# Nanobody recognition of a helix-turn-helix DNA binding domain protein

Target, a helix-turn-helix DNA binding domain protein: MAHHPATEHLLSQFEYGHLPPHLQQVSREFGELANRLVDTLDEGPELSVALRKLLESKDCAVRQAVMDGKA

Starting nanobody, numbered sequentially along its chain: QVQLVESGGGLVQAGGSLRLSCAASGRTFSIRLMGWFRRAPGKEREFVATIRWRTGNTFYTDSVKGRFTISRDHAKNTVSLQMNSLRPEDTAVYYCAASHNHFSPYKESSYDYWGQGTRVTVSA

Computed backbone of the complex, before any changes:
């Protein structure tokens, strides 16, 4: 089966194992949802958009966690 | 915990075929990717092929495309690698690997569980 390169790139951005533990716990929830979306939805343009928006949300949440801890 | 056991390795002449099998046991309901990496003598372990467990999407490194076929059997919790048109450069220890996520099918560090490996030797 063929897969879309943009979907592969988006999925790779949910990796969190390289992060400090407190950031991992924030990022993990988004990764879990991304996994469930791929489990239940066929590949297509709306899944790609859903994953992109979820990734954007994850980035914001992680950034806020960094800001909270840098003091 | 997931345990992975490979079988099917051996010695074969160039142009021949082998079929590798990997059985998963333990908490297997959470597996999302299952596939194969290989390590040739003196080289780093490299991606060969993987399959998304539920959807059947397949991923291959370029050098094996058209020659190797990955498949899964849900009832037996196994993944198989049919290797055709084997070449001496396919000589390696082949490792079964499994991941709990979909994130990076090609990336070794994304795989959580590993088998002990099965040796494949392809003679000229």
């Amino acid at each position: 089966m063929a897969h879309h390169p943009a979907t592969e790139h988006l999925l790779s951005q949910f990796e969190y194992g390289h992060l400090p533990p407190h950031l991992q716990q924030v990022s993990r929830e988004f990764g879990e949802l991304a996994n469930r979306l791929v489990d239940t939805l066929d590949e297509g343009p709306e899944l790609s958009v859903a994953l992109r928006k979820l990734l954007e949300s994850k980035d914001c949440a992680v950034r806020q966690a960094v800001m909270d801890g840098k003091a | 915990q997931v345990q992975l056991v490979e079988s099917g390795g051996g010695l074969v002449q160039a142009g021949g075929s082998l079929r590798l099998s990997c059985a998963a046991s333990g908490r297997t309901f959470s597996i999302r990717l299952m596939g194969w990496f290989r390590r040739a003598p003196g080289k780093e372990r490299e991606f060969v092929a993987t399959i998304r467990w539920r959807t059947g999407n397949t991923f291959y490194t370029d050098s094996v495309k058209g020659r190797f076929t990955i498949s899964r059997d849900h009832a037996k919790n196994t993944v198989s690698l049919q290797m055709n048109s084997l070449r001496p450069e396919d000589t390696a220890v082949y490792y079964c690997a499994a991941s709990h996520n979909h994130f990076s099918p090609y990336k070794e560090s994304s795989y959580d569980y590993w088998g002990q490996g099965t040796r494949v030797t392809v003679s000229a």

All structures and binding changes described here are computed predictions, not laboratory measurements.

## CDR3 and CDR1 at target N35 and D39

If the swap H102S is made in CDR3, the binder is predicted to bind worse than the starting design, which is the current lead. H102 rests against target L11, N35 and V38, and hydrogen-bonds to D39 and, through a backbone contact, to N35. The serine candidate cannot be placed reliably on the target, perhaps because so short a side chain cannot cover this patch.

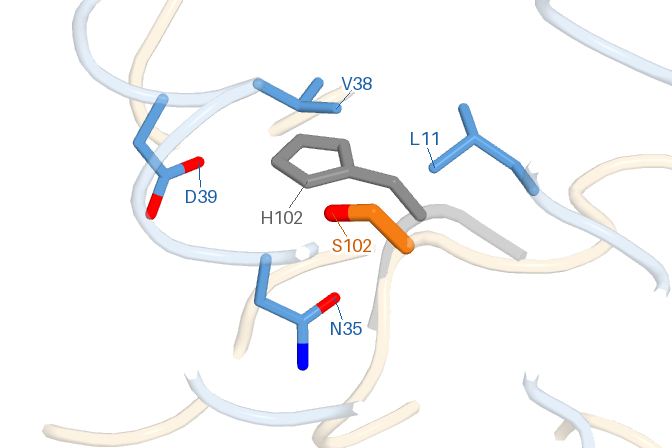
H102S near target L11, N35, V38 and D39, with the old side chain gray, the new one orange and target residues blue. In every panel, a dashed line is a polar contact in that particular model; the description keeps to bonds found in a majority of the models.

Carrying R32P in CDR1, the modelled complex appears less stable than that of the current lead. R32 lies against target N35 and D39, forming a salt bridge with the latter. Proline has no charge and restricts the backbone, and no dependable binding arrangement emerges.

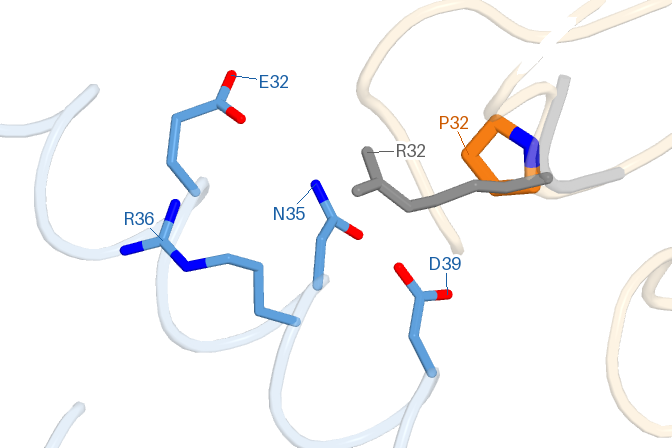
R32P, laid onto the lead's pose, near target E32, N35, R36 and D39.

Introduced at the same position, R32Y is a predicted setback for binding. The candidate's placement is uncertain. Tyrosine offers bulk and a hydroxyl but cannot form a salt bridge with target D39, suggesting that size alone does not replace arginine.

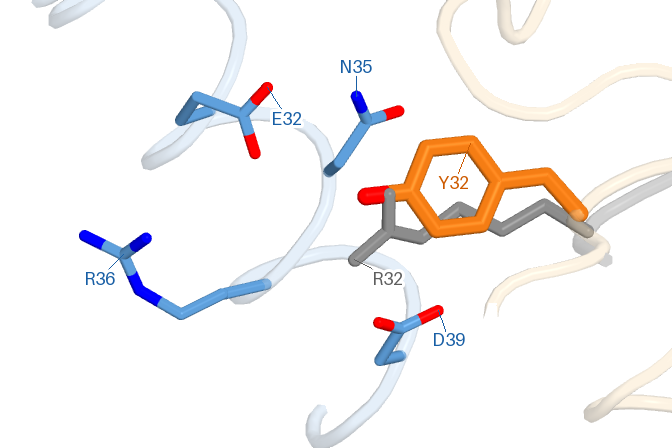
R32Y, overlaid on the lead's pose, near target E32, N35, R36 and D39.

With the current lead as the baseline, R32S lowers predicted affinity. Serine gives up both reach and charge, and again the binding geometry is unresolved. Loss of the charge pairing with target D39 is a plausible common cause for the R32 results, and arginine stays.

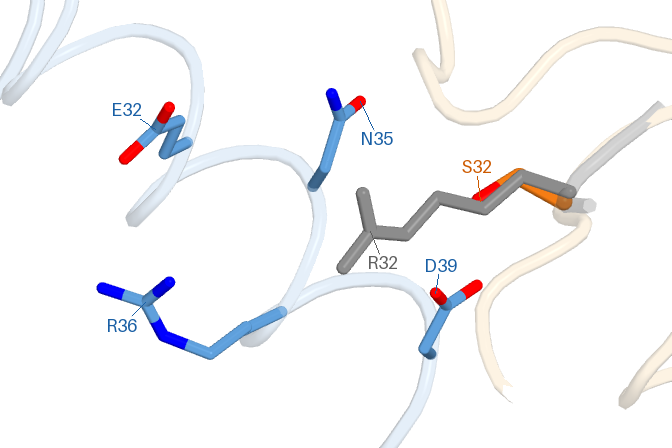
R32S beside target E32, N35, R36 and D39.

## CDR2 near the target's N-terminus

If N57Y is made in CDR2, the binder is expected to bind about as well as the current lead. N57 only grazes target E43, whereas the larger tyrosine leans on target M1. Contact with a potentially mobile chain end seems to add little, and the swap is not kept.

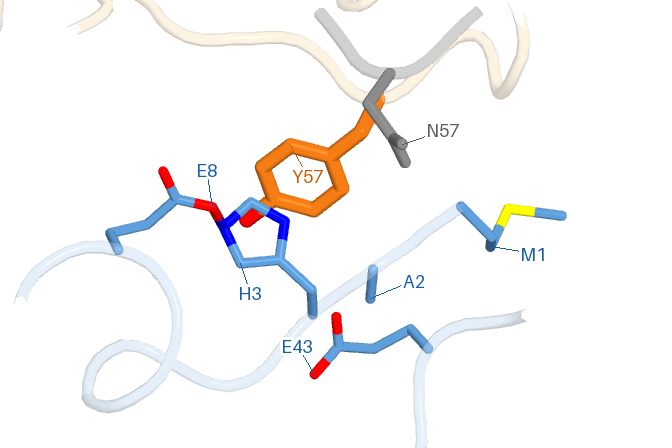
N57Y with target M1, A2, H3, E8 and E43.

Carrying F59Y, also in CDR2, the computed complex appears about as stable as the current lead's. F59 sits against target E8. Tyrosine preserves that contact, adds a hydrogen bond to E8 and reaches target H3. The exposed bond may merely replace bonds to water, and F59 is retained.

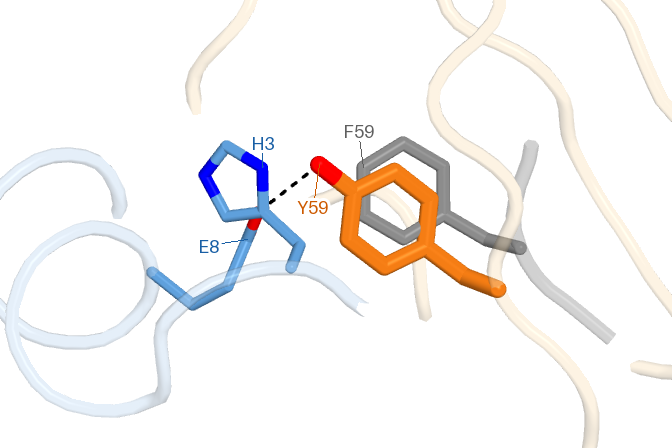
F59Y beside target H3 and E8.

Introduced into this binder, F59K is predicted to be roughly neutral for binding. Lysine still lies against target E8 and now forms a salt bridge with it, while binder R52 gains contact with target V38 and a salt bridge with target E43. These gains may only offset the loss of the aromatic ring. The lead is unchanged.

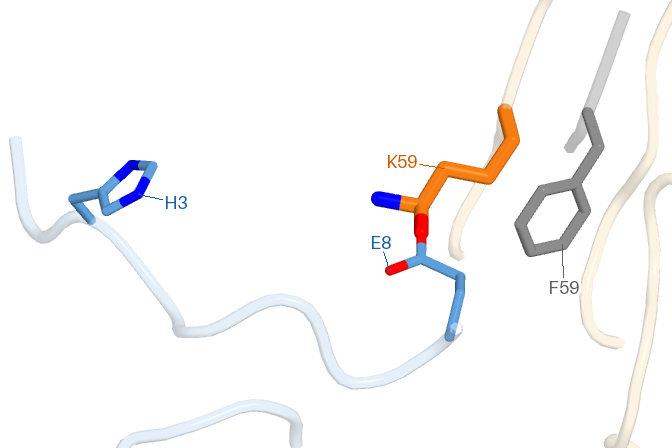
F59K beside target H3 and E8.

Relative to the current lead, N57D in CDR2 lowers computed affinity. Asparagine's light contact with target E43 gives way to a complex too uncertain to interpret. Since uncharged tyrosine is tolerated here, repulsion between the new carboxylate and E43 is a reasonable inference. N57 stays.

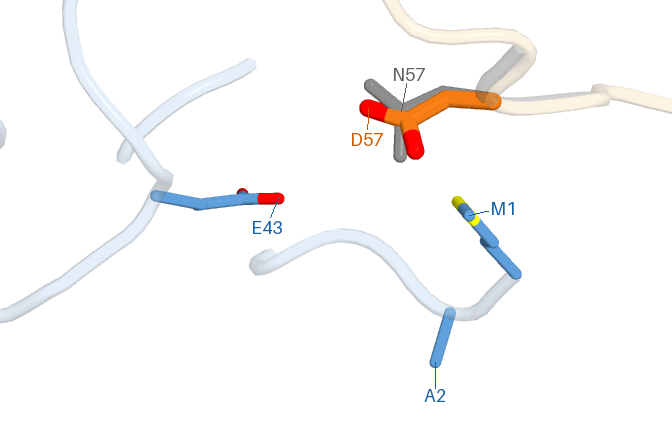
N57D, laid onto the lead's pose, near target M1, A2 and E43.

## CDR3 at target F14

If F103T is made in CDR3, the binder is predicted to bind worse than the current lead. F103 nestles among target L11, F14, E15, G31 and N35, and its backbone hydrogen-bonds to that of target S12. Threonine yields no trustworthy placement, probably because its small, branched side chain cannot span this surface. The swap is dropped.

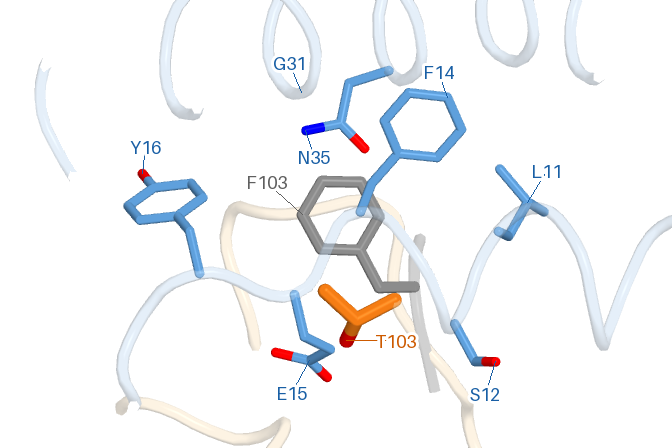
F103T, overlaid on the lead's pose, among target L11, S12, F14, E15, Y16, G31 and N35.

## Around target D42 and E8

Carrying T55K in CDR2, the modelled complex appears far more stable than the current lead's. T55 has no persistent contact with the target, but lysine extends along target D39 and forms a salt bridge with D42. Elsewhere, binder R32 gains a salt bridge with target E32 and binder R52 meets target V38, while binder R54 loses its hydrogen bond to the backbone of target D39.

A long, positive side chain seems well matched to this acidic stretch, although the neighbouring adjustments may share in the effect. This candidate becomes the current lead.

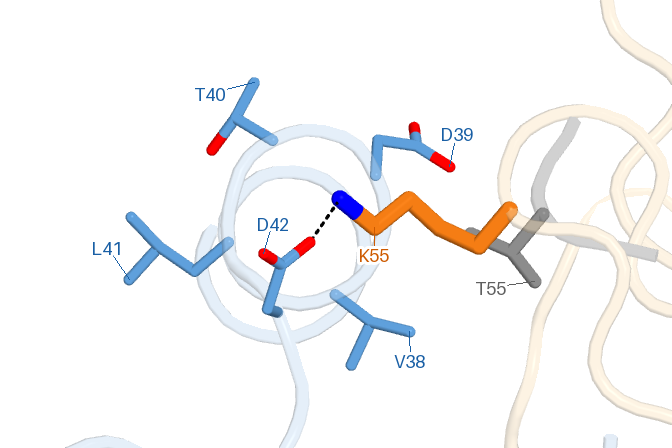
T55K beside target V38, D39, T40, L41 and D42.

Introduced alongside K55, the CDR3 swap Y106R is a predicted improvement for binding. Y106 makes no lasting target contact, whereas arginine lies against target E8 and forms a salt bridge with it. Unlike F59K, which pairs with the same glutamate, this swap recruits a previously idle position, which may explain the difference. The current lead now carries T55K and Y106R.

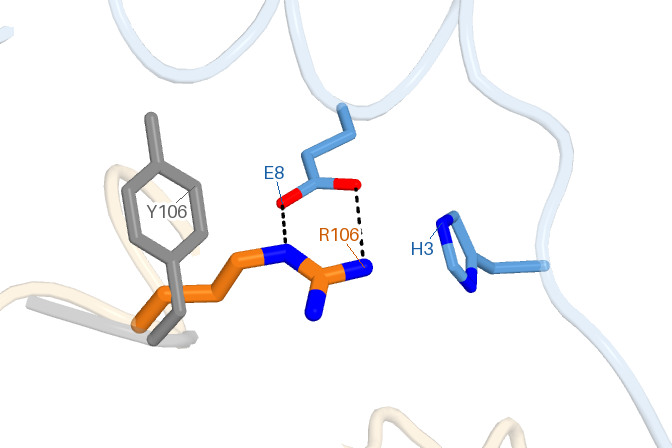
Y106R beside target H3 and E8.

## CDR3 against the target's helices

With this lead as the baseline, F103I lowers predicted affinity. F103 here touches target F14, E15, Y16, G31 and N35 and has its backbone bond to S12. Isoleucine retains only the F14 and E15 contacts. Binder R54 also loses contact with target D39, and binder S110 its hydrogen bond to target E15.

New contacts from binder R32, R52 and P105, to target D39, E43 and E8 respectively, do not compensate. Hydrophobicity alone seems insufficient without the broad ring, and F103 stays.

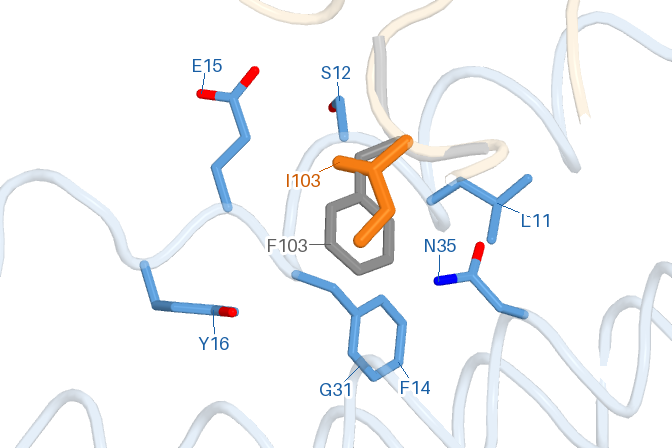
F103I among target L11, S12, F14, E15, Y16, G31 and N35.

If H102S is made in the current lead, the binder is again expected to bind worse. Serine keeps the backbone hydrogen bond to target N35 but loses histidine's packing against target N35 and V38 and its bond to D39. Binder N101 gains a hydrogen bond to target N35, apparently too little to replace the imidazole's contribution. H102 is retained.

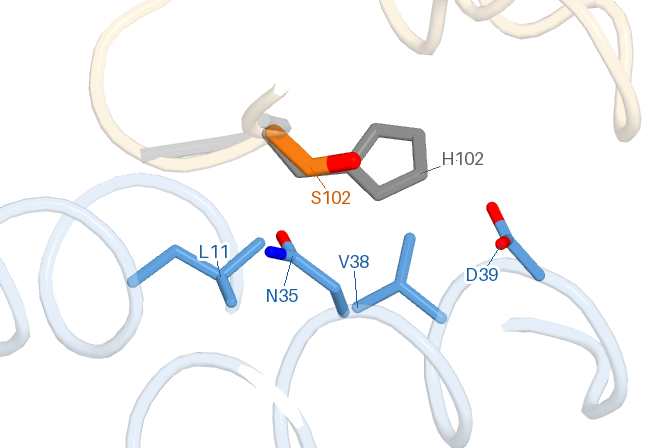
H102S beside target L11, N35, V38 and D39.

Carrying F103Q, the computed complex appears far less stable than the current lead's. No reliable arrangement is found, so new contacts cannot be assigned. Glutamine has length, but its polar amide is probably a poor substitute for a ring lying against target F14, Y16 and G31.

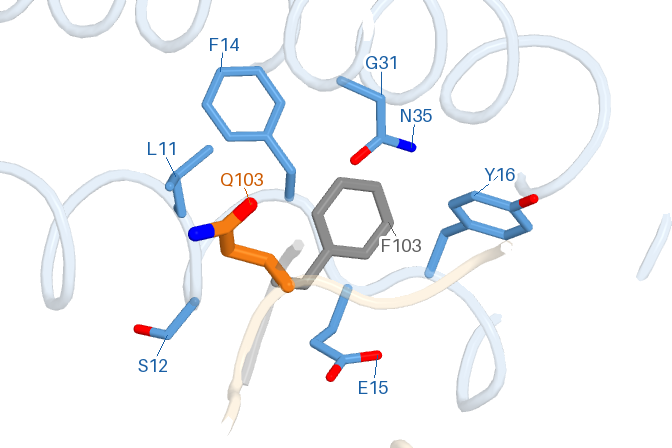
F103Q, laid onto the lead's pose, among target L11, S12, F14, E15, Y16, G31 and N35.

Introduced into the same lead, F103K is a large predicted setback for binding. The ring is gone and the binder's position is again uncertain. Although target E15 is close, this site seems to call for aromatic packing more than a complementary charge. Phenylalanine remains.

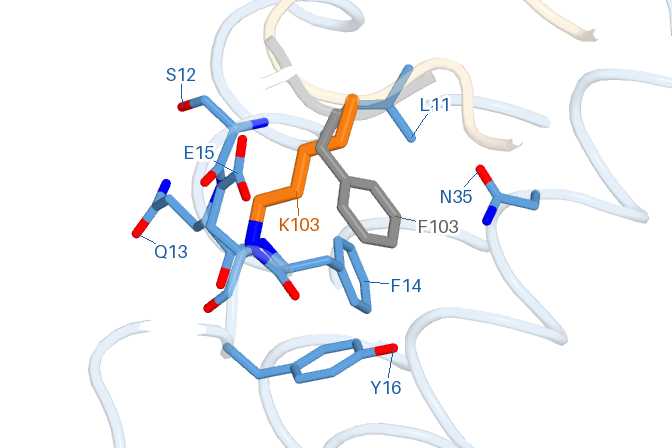
F103K, overlaid on the lead's pose, among target L11, S12, Q13, F14, E15, Y16 and N35.

## The CDR2 rim

With the current lead as the baseline, N57S leaves predicted affinity about the same. N57 in this lead only brushes target M1, A2, H3 and E43, while serine settles against H3. The result fits a peripheral position that accepts uncharged side chains of different sizes. The swap is not carried forward.

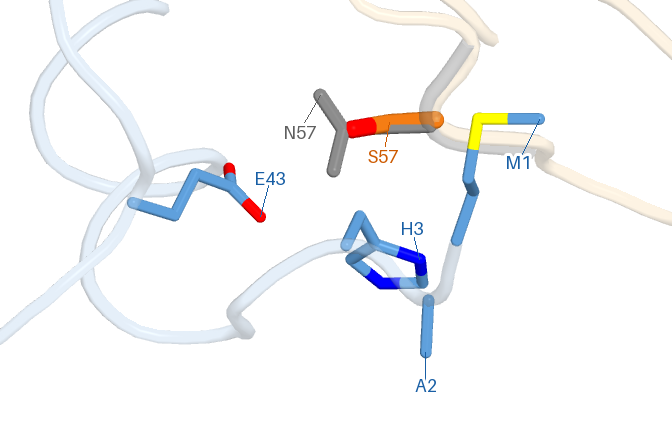
N57S with target M1, A2, H3 and E43.

## The whole interface

The best design of the series carries T55K and Y106R. It is predicted to bind far better than the starting nanobody, with moderate confidence in the modelled interface.

Final sequence: QVQLVESGGGLVQAGGSLRLSCAASGRTFSIRLMGWFRRAPGKEREFVATIRWRKGNTFYTDSVKGRFTISRDHAKNTVSLQMNSLRPEDTAVYYCAASHNHFSPRKESSYDYWGQGTRVTVSA

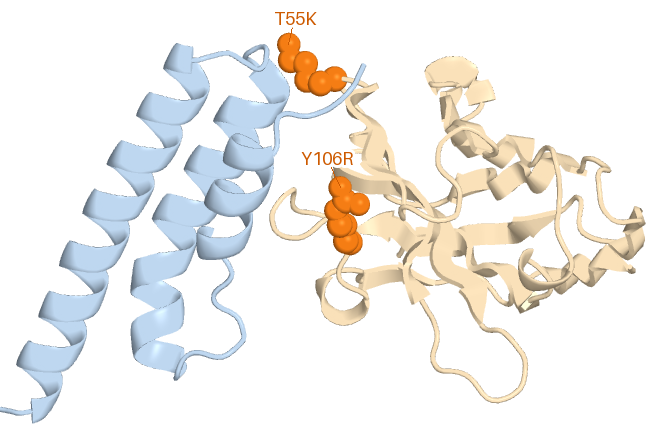
The final complex, with the target pale blue, the binder pale orange and the T55K and Y106R side chains as orange spheres.

The predictions favor a binder with rings at the centre of the interface: F103 against target F14, E15, Y16, G31 and N35, and H102 against target N35 and V38, with a hydrogen bond to D39. Around them, they favor long, positive side chains that reach the target's acids: binder R32 to E32 and D39, K55 to D42, and R106 to E8. Binder S104 and S110 add modelled hydrogen bonds to target E15, though no swap tests them.

Binder position 59 tolerates phenylalanine, tyrosine or lysine, and position 57 asparagine, tyrosine or serine. The predictions argue against aspartate at 57, removing the charge at 32, shrinking 102 to serine, or giving 103 an aliphatic, polar or charged side chain. Added positive charge is expected to help where an idle position can reach a target carboxylate while the central rings stay in place.